Mutational analysis of an antibody Fv designed against excinuclease ABC subunit C

The target was excinuclease ABC subunit C from Roseivirga.

Target sequence: MAYGGSVYILTNKNKTTLYTGVTSDLGARLRQHRNKAFPNSFTARYNLTVLVYMEHFSSIEEAIQREKAIKAKTRANKEKLIDSVNPNWDDLANEVLNW

Starting Fv, numbered sequentially along each chain: VH: EVQLLESGGGLVQPGGSLRLSCAASGFHLFVYIMSWVRQAPGKGLEWVSAIEEVQGKTYYADSVKGRFTISRDNSKNTLYLQMNSLRAEDTAVYYCAKSKLFDNVLAFWGQGTLVTVSS VL: DIQMTQSPSSLSASVGDRVTITCRASQSISSYLNWYQQKPGKAPKLLIYAASKLASGVPSRFSGSGSGTDFTLTISSLQPEDFATYYCQQDYSYPFTFGQGTKVEIK

Co-folded model of the target and the binder:
Amino acid sequence: MAYGGSVYILTNKNKTTLYTGVTSDLGARLRQHRNKAFPNSFTARYNLTVLVYMEHFSSIEEAIQREKAIKAKTRANKEKLIDSVNPNWDDLANEVLNW
Amino acid sequence: EVQLLESGGGLVQPGGSLRLSCAASGFHLFVYIMSWVRQAPGKGLEWVSAIEEVQGKTYYADSVKGRFTISRDNSKNTLYLQMNSLRAEDTAVYYCAKSKLFDNVLAFWGQGTLVTVSS
Amino acid sequence: DIQMTQSPSSLSASVGDRVTITCRASQSISSYLNWYQQKPGKAPKLLIYAASKLASGVPSRFSGSGSGTDFTLTISSLQPEDFATYYCQQDYSYPFTFGQGTKVEIK
Repeated sequence: MAYGGSVYILTNKNKTTLYTGVTSDLGARLRQHRNKAFPNSFTARYNLTVLVYMEHFSSIEEAIQREKAIKAKTRANKEKLIDSVNPNWDDLANEVLNW
Repeated sequence: EVQLLESGGGLVQPGGSLRLSCAASGFHLFVYIMSWVRQAPGKGLEWVSAIEEVQGKTYYADSVKGRFTISRDNSKNTLYLQMNSLRAEDTAVYYCAKSKLFDNVLAFWGQGTLVTVSS
Repeated sequence: DIQMTQSPSSLSASVGDRVTITCRASQSISSYLNWYQQKPGKAPKLLIYAASKLASGVPSRFSGSGSGTDFTLTISSLQPEDFATYYCQQDYSYPFTFGQGTKVEIK
């Protein structure tokens, strides 16, 4: 993958818990979440394996700023963001992991 | 399996309007740059319009700016091209095309829909 | 807008020939240059992206080179299925303009 970074939102199967993250390699980061590479992490403890939002930037600094903006949103506003682009809350992991 | 199916083409008079649709399956439209590209009979390819991933900023060729509007409905996973004030030179096969992930290149193309603008 | 000029407009070649098609941009586009193949009645198919990267499933006889303003598509040994029209396209900046095409015909 080229330079840059991705902001993403994970959820559990029941869509009750949201996690916002940023990474320079979304494919590798999703694989880590699914394999529970960090078993005591928030995402491992709550089984947050469903990718419901992603946004890529040409610089990691832009992605970090976007992550901060998304983290500052209320739960309701995060849901509106997800609904605006992924209204069915489909798992987007196949878009990324098939690279 | 990635599929793009254009529809809505047909015969229309100059000054008329037409809306093209591109139904996508096997992927989520909003993740990619989606584009319309046209080809007049016996002529080359001409890029027409694009909508960017996620936030959906739109861009147009000068030849169509102000007359054509690209949009998408993410709940139906469908891309649209609203064409107004049609002219004879808009006669073409219209393709929708999907980018690669995090890239501008038009990696996958539909089979196209023919628009004929004739009195 | 960035103008893309292909050369030649058409060529005739035999199976087994080495074929070279050039594309020139009116300003630097770095390596943001793509090549497409189109057969009659069919949609274009991506061959090369980022000037030199082979798209998935494309035979290795196709190669691309160049950066800046001058770009080349090479078919090292022309096959019967390669008779088609080839287009370059820049995706450096909007509008993502195409070259006028090069028709490769059987001699």

All structures and binding outcomes described here were predicted by computation, and none was measured.

Round 1 introduced VH F102P and N104K into CDR-H3. VH F102 lay against target M54 and H56, whereas VH N104 had no stable contact. There was reason to expect that the pair made binding stronger, and this variant became the parent. VH P102 packed against target M1, A2 and Y3, while VH K104 remained unengaged. VH Y32 gained a hydrogen bond to target W99, although VH V31 and L101 lost contact with target E95 and V96, respectively. Proline may have restrained the loop near the target's N-terminus, but neither mutation was tested alone.

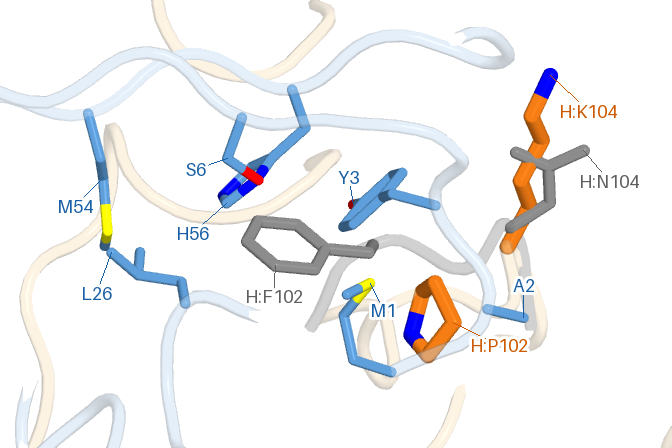
VH F102P and N104K near target M1, A2, Y3, M54 and H56, with old side chains in gray, new ones in orange and target residues in blue. Only one of the repeated predictions is pictured each time, with dashes for its possible hydrogen bonds; the description keeps to bonds found in a majority of the models.

Round 2 tested VH F30A in CDR-H1, where the phenylalanine rested on target V85, N86 and L92. Next to the parent, the variant was predicted to bind far worse. Alanine reached only target V85, the Fv shifted, and the hydrogen bonds from VH Y32 and framework residue VH N74 disappeared. A large ring on this mostly nonpolar patch probably helped hold the Fv in position.

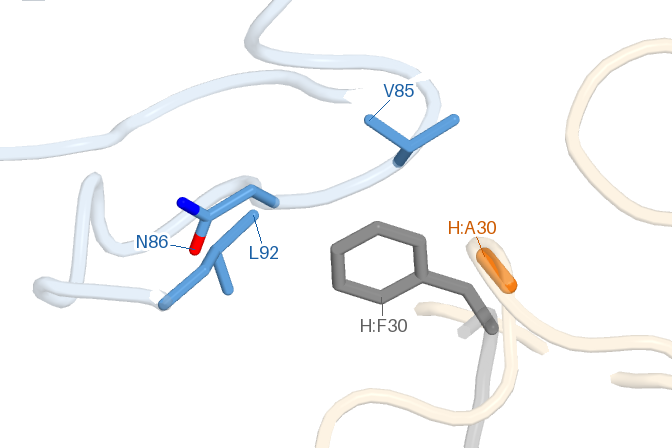
VH F30A beside target V85, N86 and L92.

Round 3 combined VH F27Y in CDR-H1 with VH V54G in CDR-H2. The phenylalanine only grazed target E95, and the valine packed against target Y53 and E55. As modelled, the variant probably bound much less strongly. VH Y27 settled against target E95, but VH G54 kept only a marginal contact, with target V85, and VH Y32 lost its bond to target W99. Glycine may have cost packing and loosened the loop, although its effect was not isolated.

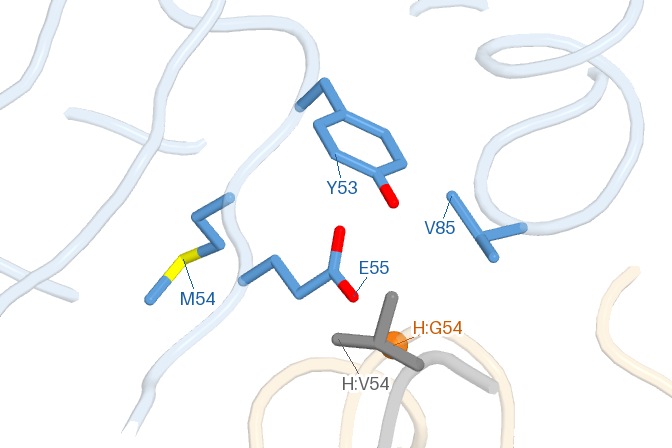
VH V54G beside target Y53, E55 and V85.

In round 4, VH Q55R replaced a CDR-H2 glutamine that hydrogen-bonded to target Y53 and E55. As a result of the mutation, predicted affinity decreased. The arginine formed a salt bridge with target E55 but no bond to target Y53. In this setting, the charge pair apparently did not repay the loss of the glutamine's hydrogen bonds.

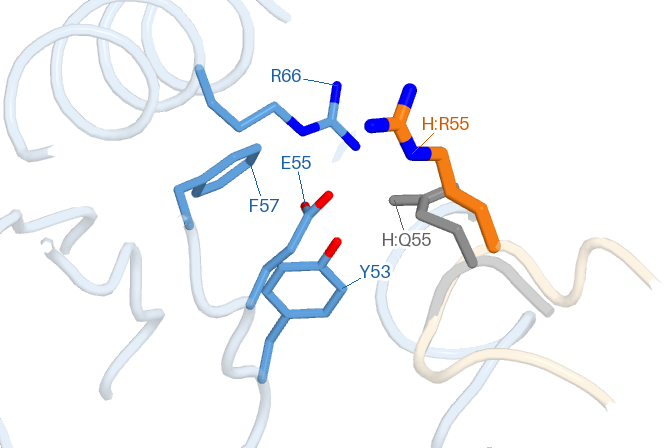
VH Q55R near target Y53, E55, F57 and R66.

Round 5 examined VH V54A, shortening the side chain that lay against target Y53 and E55. When placed in the parent, it shifted predicted binding unfavorably. Alanine kept the contact with target Y53 but not with E55. The reduced packing was the likely cost while the neighboring residues stayed unchanged.

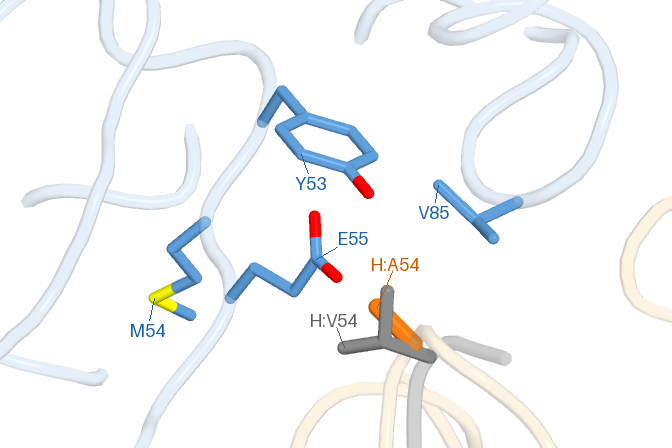
VH V54A beside target Y53, M54 and E55.

Round 6 tested VH F30W, enlarging the ring that covered target V85, N86 and L92. The model gave reason to expect stronger binding, and the mutation was carried forward. Tryptophan preserved the packing and added a hydrogen bond to the backbone of target V85. Indole offers both a broad nonpolar face and an NH donor, which plausibly explained the order of tryptophan over phenylalanine over alanine.

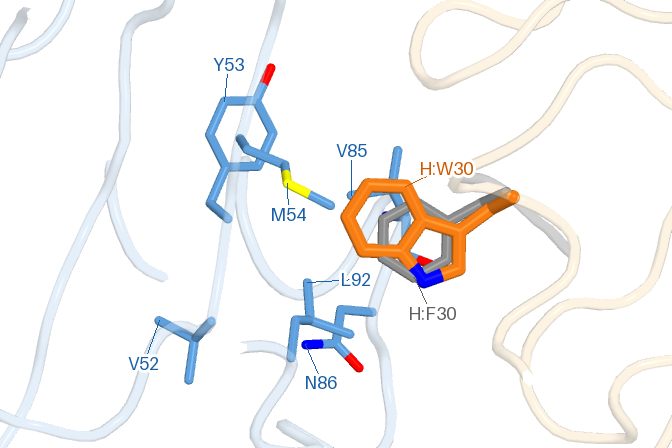
VH F30W among target Y53, V85, N86 and L92.

Round 7 paired VH F27H with VL Y32L in CDR-L1. VH F27 lay just within reach of target E95, and VL Y32 rested on target M1. Compared with the parent, the variant was computed to bind worse. The histidine packed against target E95, but VL L32 and VH P102 lost target M1, and VH Q55 lost its bond to target E55. A looser hold on the N-terminus may have contributed, though the mutations could not be separated.

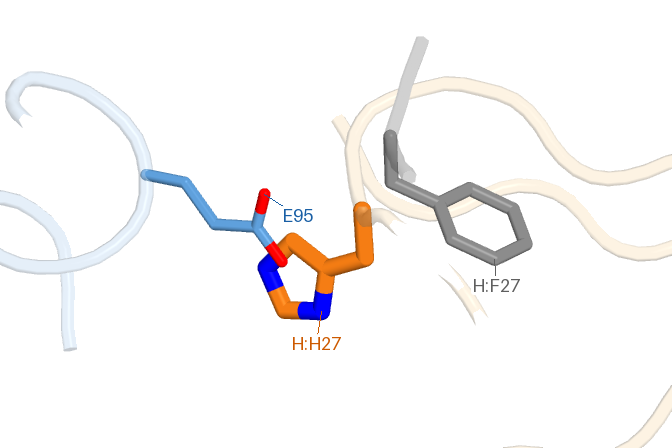
VH F27H beside target E95.

Round 8 combined VH H28R, Q55Y and D103W with VL Y32F. In the parent, VH H28 hydrogen-bonded to target D90 and E95, VH Q55 to target E55, and VH D103 to the backbone of target M1, a residue that VL Y32 also touched. By prediction, the variant probably bound far less strongly. VH R28 formed a salt bridge with target D90 but kept only its backbone bond to target E95. VH Y55 bonded to target E55 and R66, VH W103 lay on target Y3, and VL F32 had no stable contact. The new interactions apparently could not replace those lost at target E95 and M1.

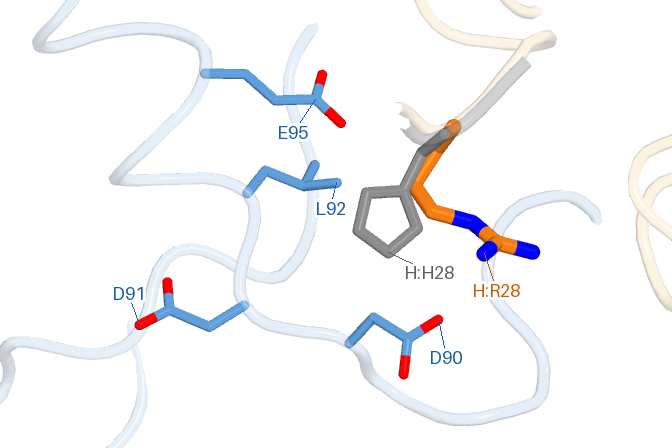
VH H28R near target D90, L92 and E95.

Round 9 introduced VH E53D in CDR-H2, where the glutamate only brushed target Y3. As a result, computed affinity fell sharply. The aspartate had no lasting contact, VH N74 lost its hold on target V85 and P87, and VH P102 parted from target M1. The residue's own contacts did not explain so large an effect, which may have been indirect.

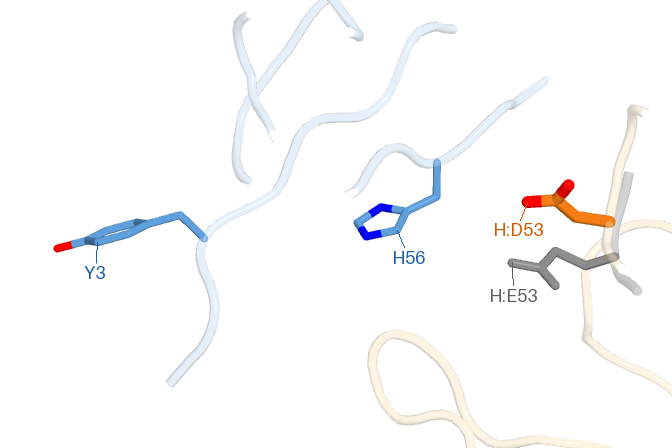
VH E53D near target Y3 and H56.

Round 10 brought together VH I33L, V54A, Q55R and L101G. VH I33 had no stable contact, VH V54 packed against target Y53 and E55, VH Q55 bonded to target E55, and VH L101 lay on target W99. Placed in the parent, the set shifted predicted binding favorably, and all four mutations were retained. VH R55 now lay along target E55 and F57 and hydrogen-bonded to the backbone of target H56. VH A54 kept target Y53, VH G101 scarcely reached target W99, and VH L33 remained unengaged. VH W30, Y32 and E53 gained packing against target Y53, W99 and H56, respectively, while VH N74 lost its contacts. VH V54A and Q55R had each been unfavorable alone in an earlier parent, so context evidently mattered. The smaller side chains may have let the loops settle differently, but no single mutation could be credited.

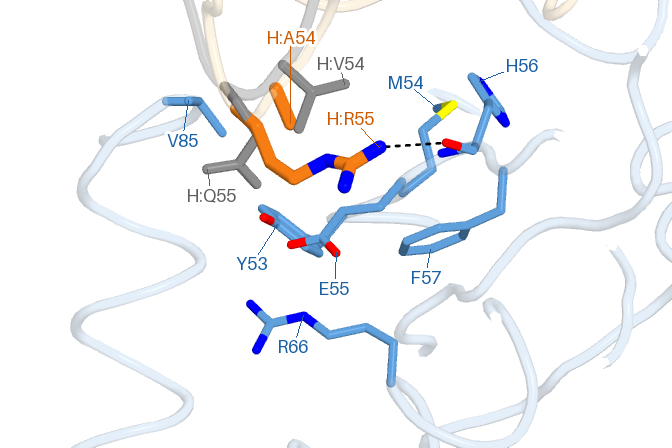
VH Q55R and V54A along target Y53, E55, H56 and F57.

Round 11 tested VH P102R, where the proline contacted target Y3, H56 and W99. Next to the parent, the variant was expected to bind worse. Arginine hydrogen-bonded to the backbone of target Y3 and F57 and still touched target H56 and W99. However, VH K104 and VL Y32 both lost target M1, and VH R55 lost target F57. Compact, rigid proline may have been worth more in organizing its neighbors than the added bonds were.

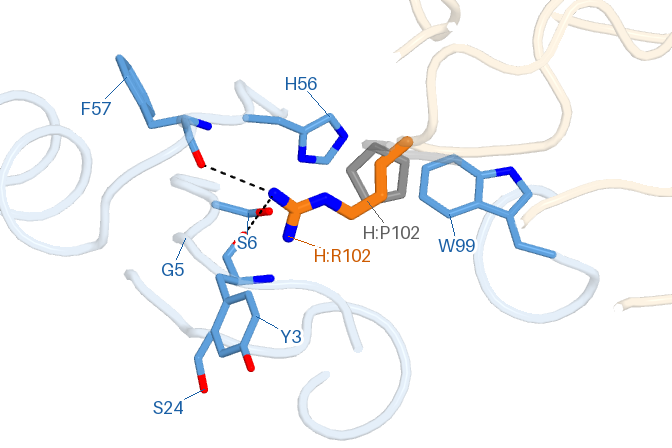
VH P102R among target Y3, H56, F57 and W99.

Round 12 combined the reversions VH W30F, A54V and P102F with VH K104G. VH W30 covered target Y53, V85, N86 and L92, and VH A54 touched target Y53. VH P102 met target Y3, H56 and W99, and VH K104 lay on target M1. According to the model, the variant probably bound much less strongly. VH F30 lacked the contact with target Y53 and the bond to target V85, and VH G104 had no stable contact. VH V54 regained target E55 as VH R55 lost it, and VH F102 exchanged target Y3 for L26 and M54. The decline was consistent with rounds 1 and 6, and the valine and arginine may also have competed for space.

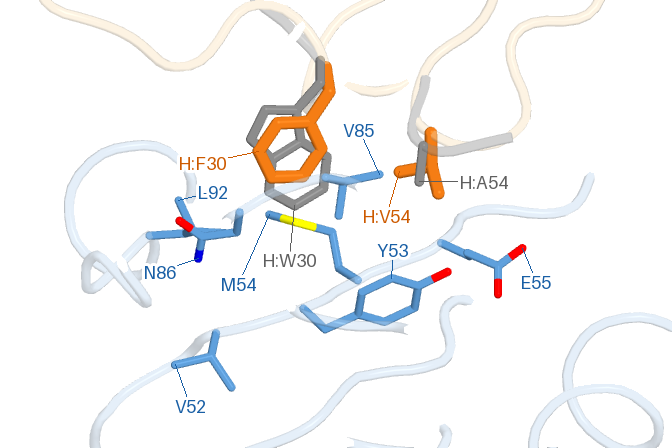
VH W30F and A54V near target Y53, E55, V85, N86 and L92.

Round 13 introduced VH Y32L, E53L, A54W and K104M. The tyrosine hydrogen-bonded to target E95 and W99, and the other residues touched target H56, Y53 and M1, respectively. As a result of these mutations, predicted affinity dropped steeply. The Fv could not be placed reliably on the target, so no new contacts could be assigned. Loss of polar groups and crowding at VH position 54 were possible causes.

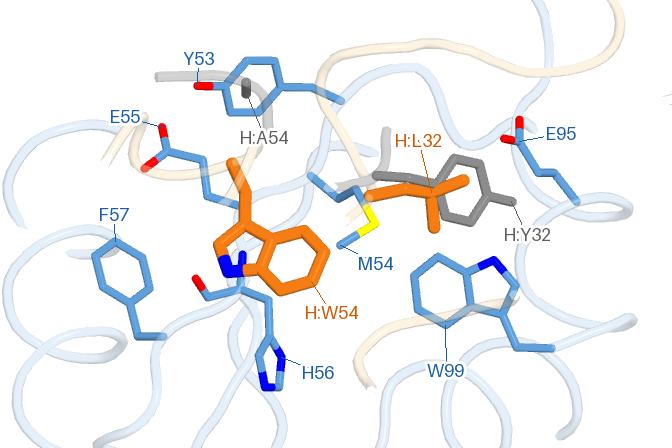
VH A54W and Y32L with target Y53, E55, E95 and W99.

Round 14 examined VH Y32Q, replacing the CDR-H1 tyrosine that both packed against and hydrogen-bonded to target E95 and W99. When placed in the parent, it shifted modelled binding unfavorably. Glutamine made only glancing contact with target W99. Polarity alone thus seemed insufficient without the reach and flat surface of the ring.

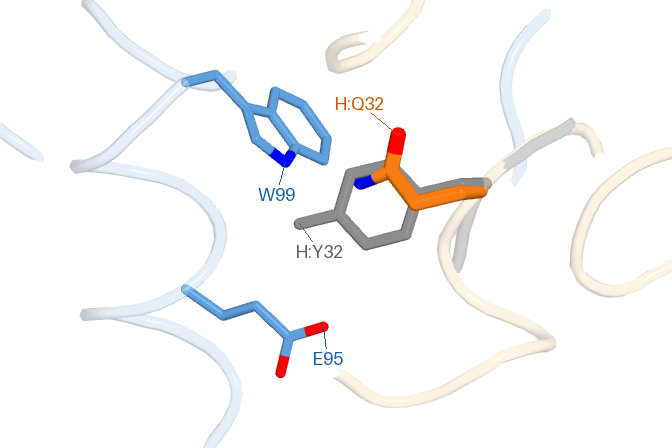
VH Y32Q beside target E95 and W99.

Round 15 combined VH K100R and G101L with VL D91E and Y94D in CDR-L3. VH K100 bonded to the backbone of target W99, a residue VH G101 hardly reached. VL D91 shared a main-chain hydrogen bond with target M1, against which VL Y94 packed. There was reason to expect that the set made binding weaker. VH L101 packed against target H56 and W99, but VH R100 and VL D94 had no stable contacts, and VL E91 only grazed target M1. Losses at both ends of the target chain probably outweighed the added packing.

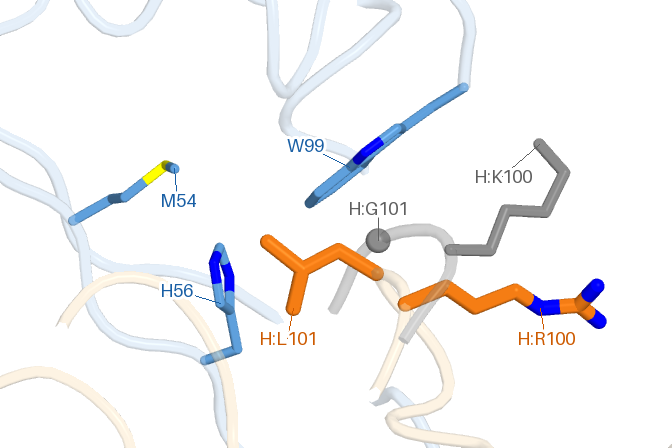
VH G101L and K100R near target M54, H56 and W99.

The best design overall came from round 10 and was predicted to bind far better than the starting Fv, with a confidently modelled interface. It carried VH F30W, I33L, V54A, Q55R, L101G, F102P and N104K, with VL unchanged.

Final sequence: VH: EVQLLESGGGLVQPGGSLRLSCAASGFHLWVYLMSWVRQAPGKGLEWVSAIEEARGKTYYADSVKGRFTISRDNSKNTLYLQMNSLRAEDTAVYYCAKSKGPDKVLAFWGQGTLVTVSS VL: DIQMTQSPSSLSASVGDRVTITCRASQSISSYLNWYQQKPGKAPKLLIYAASKLASGVPSRFSGSGSGTDFTLTISSLQPEDFATYYCQQDYSYPFTFGQGTKVEIK

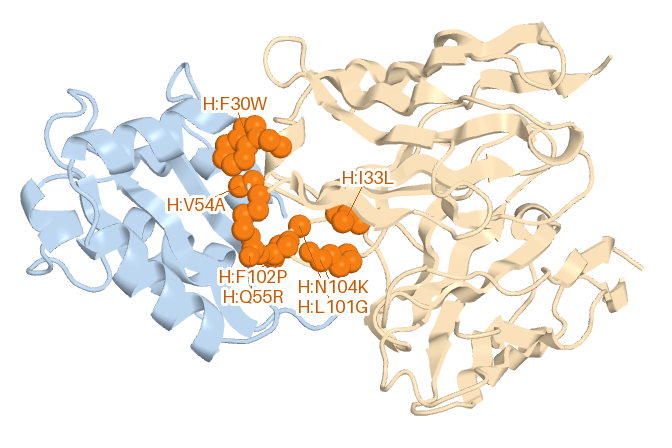
The final complex, with the target in pale blue, the Fv in pale orange and side chains that differ from the start as orange spheres.

Against this target, the predictions favored an aromatic CDR-H1 able to form hydrogen bonds. Single mutations supported tryptophan at VH 30, over target V85, N86 and L92, and tyrosine at VH 32, against target E95 and W99, while histidine at VH 28 bridged target D90 and E95. Along the target strand from Y53 to F57, they favored glutamate over aspartate at VH 53, with a small VH A54 beside a long VH R55, a pair that was beneficial in combination with VH L33 and G101. They also favored a compact VH P102 against target Y3, H56 and W99, and designs that kept VH K100 on target W99 and VH K104 with VL Y32, D91 and Y94 around target M1. They disfavored removing the rings at VH 30 or 32, changing VH 54 or 55 in isolation, and trading established contacts for new salt bridges or bulk.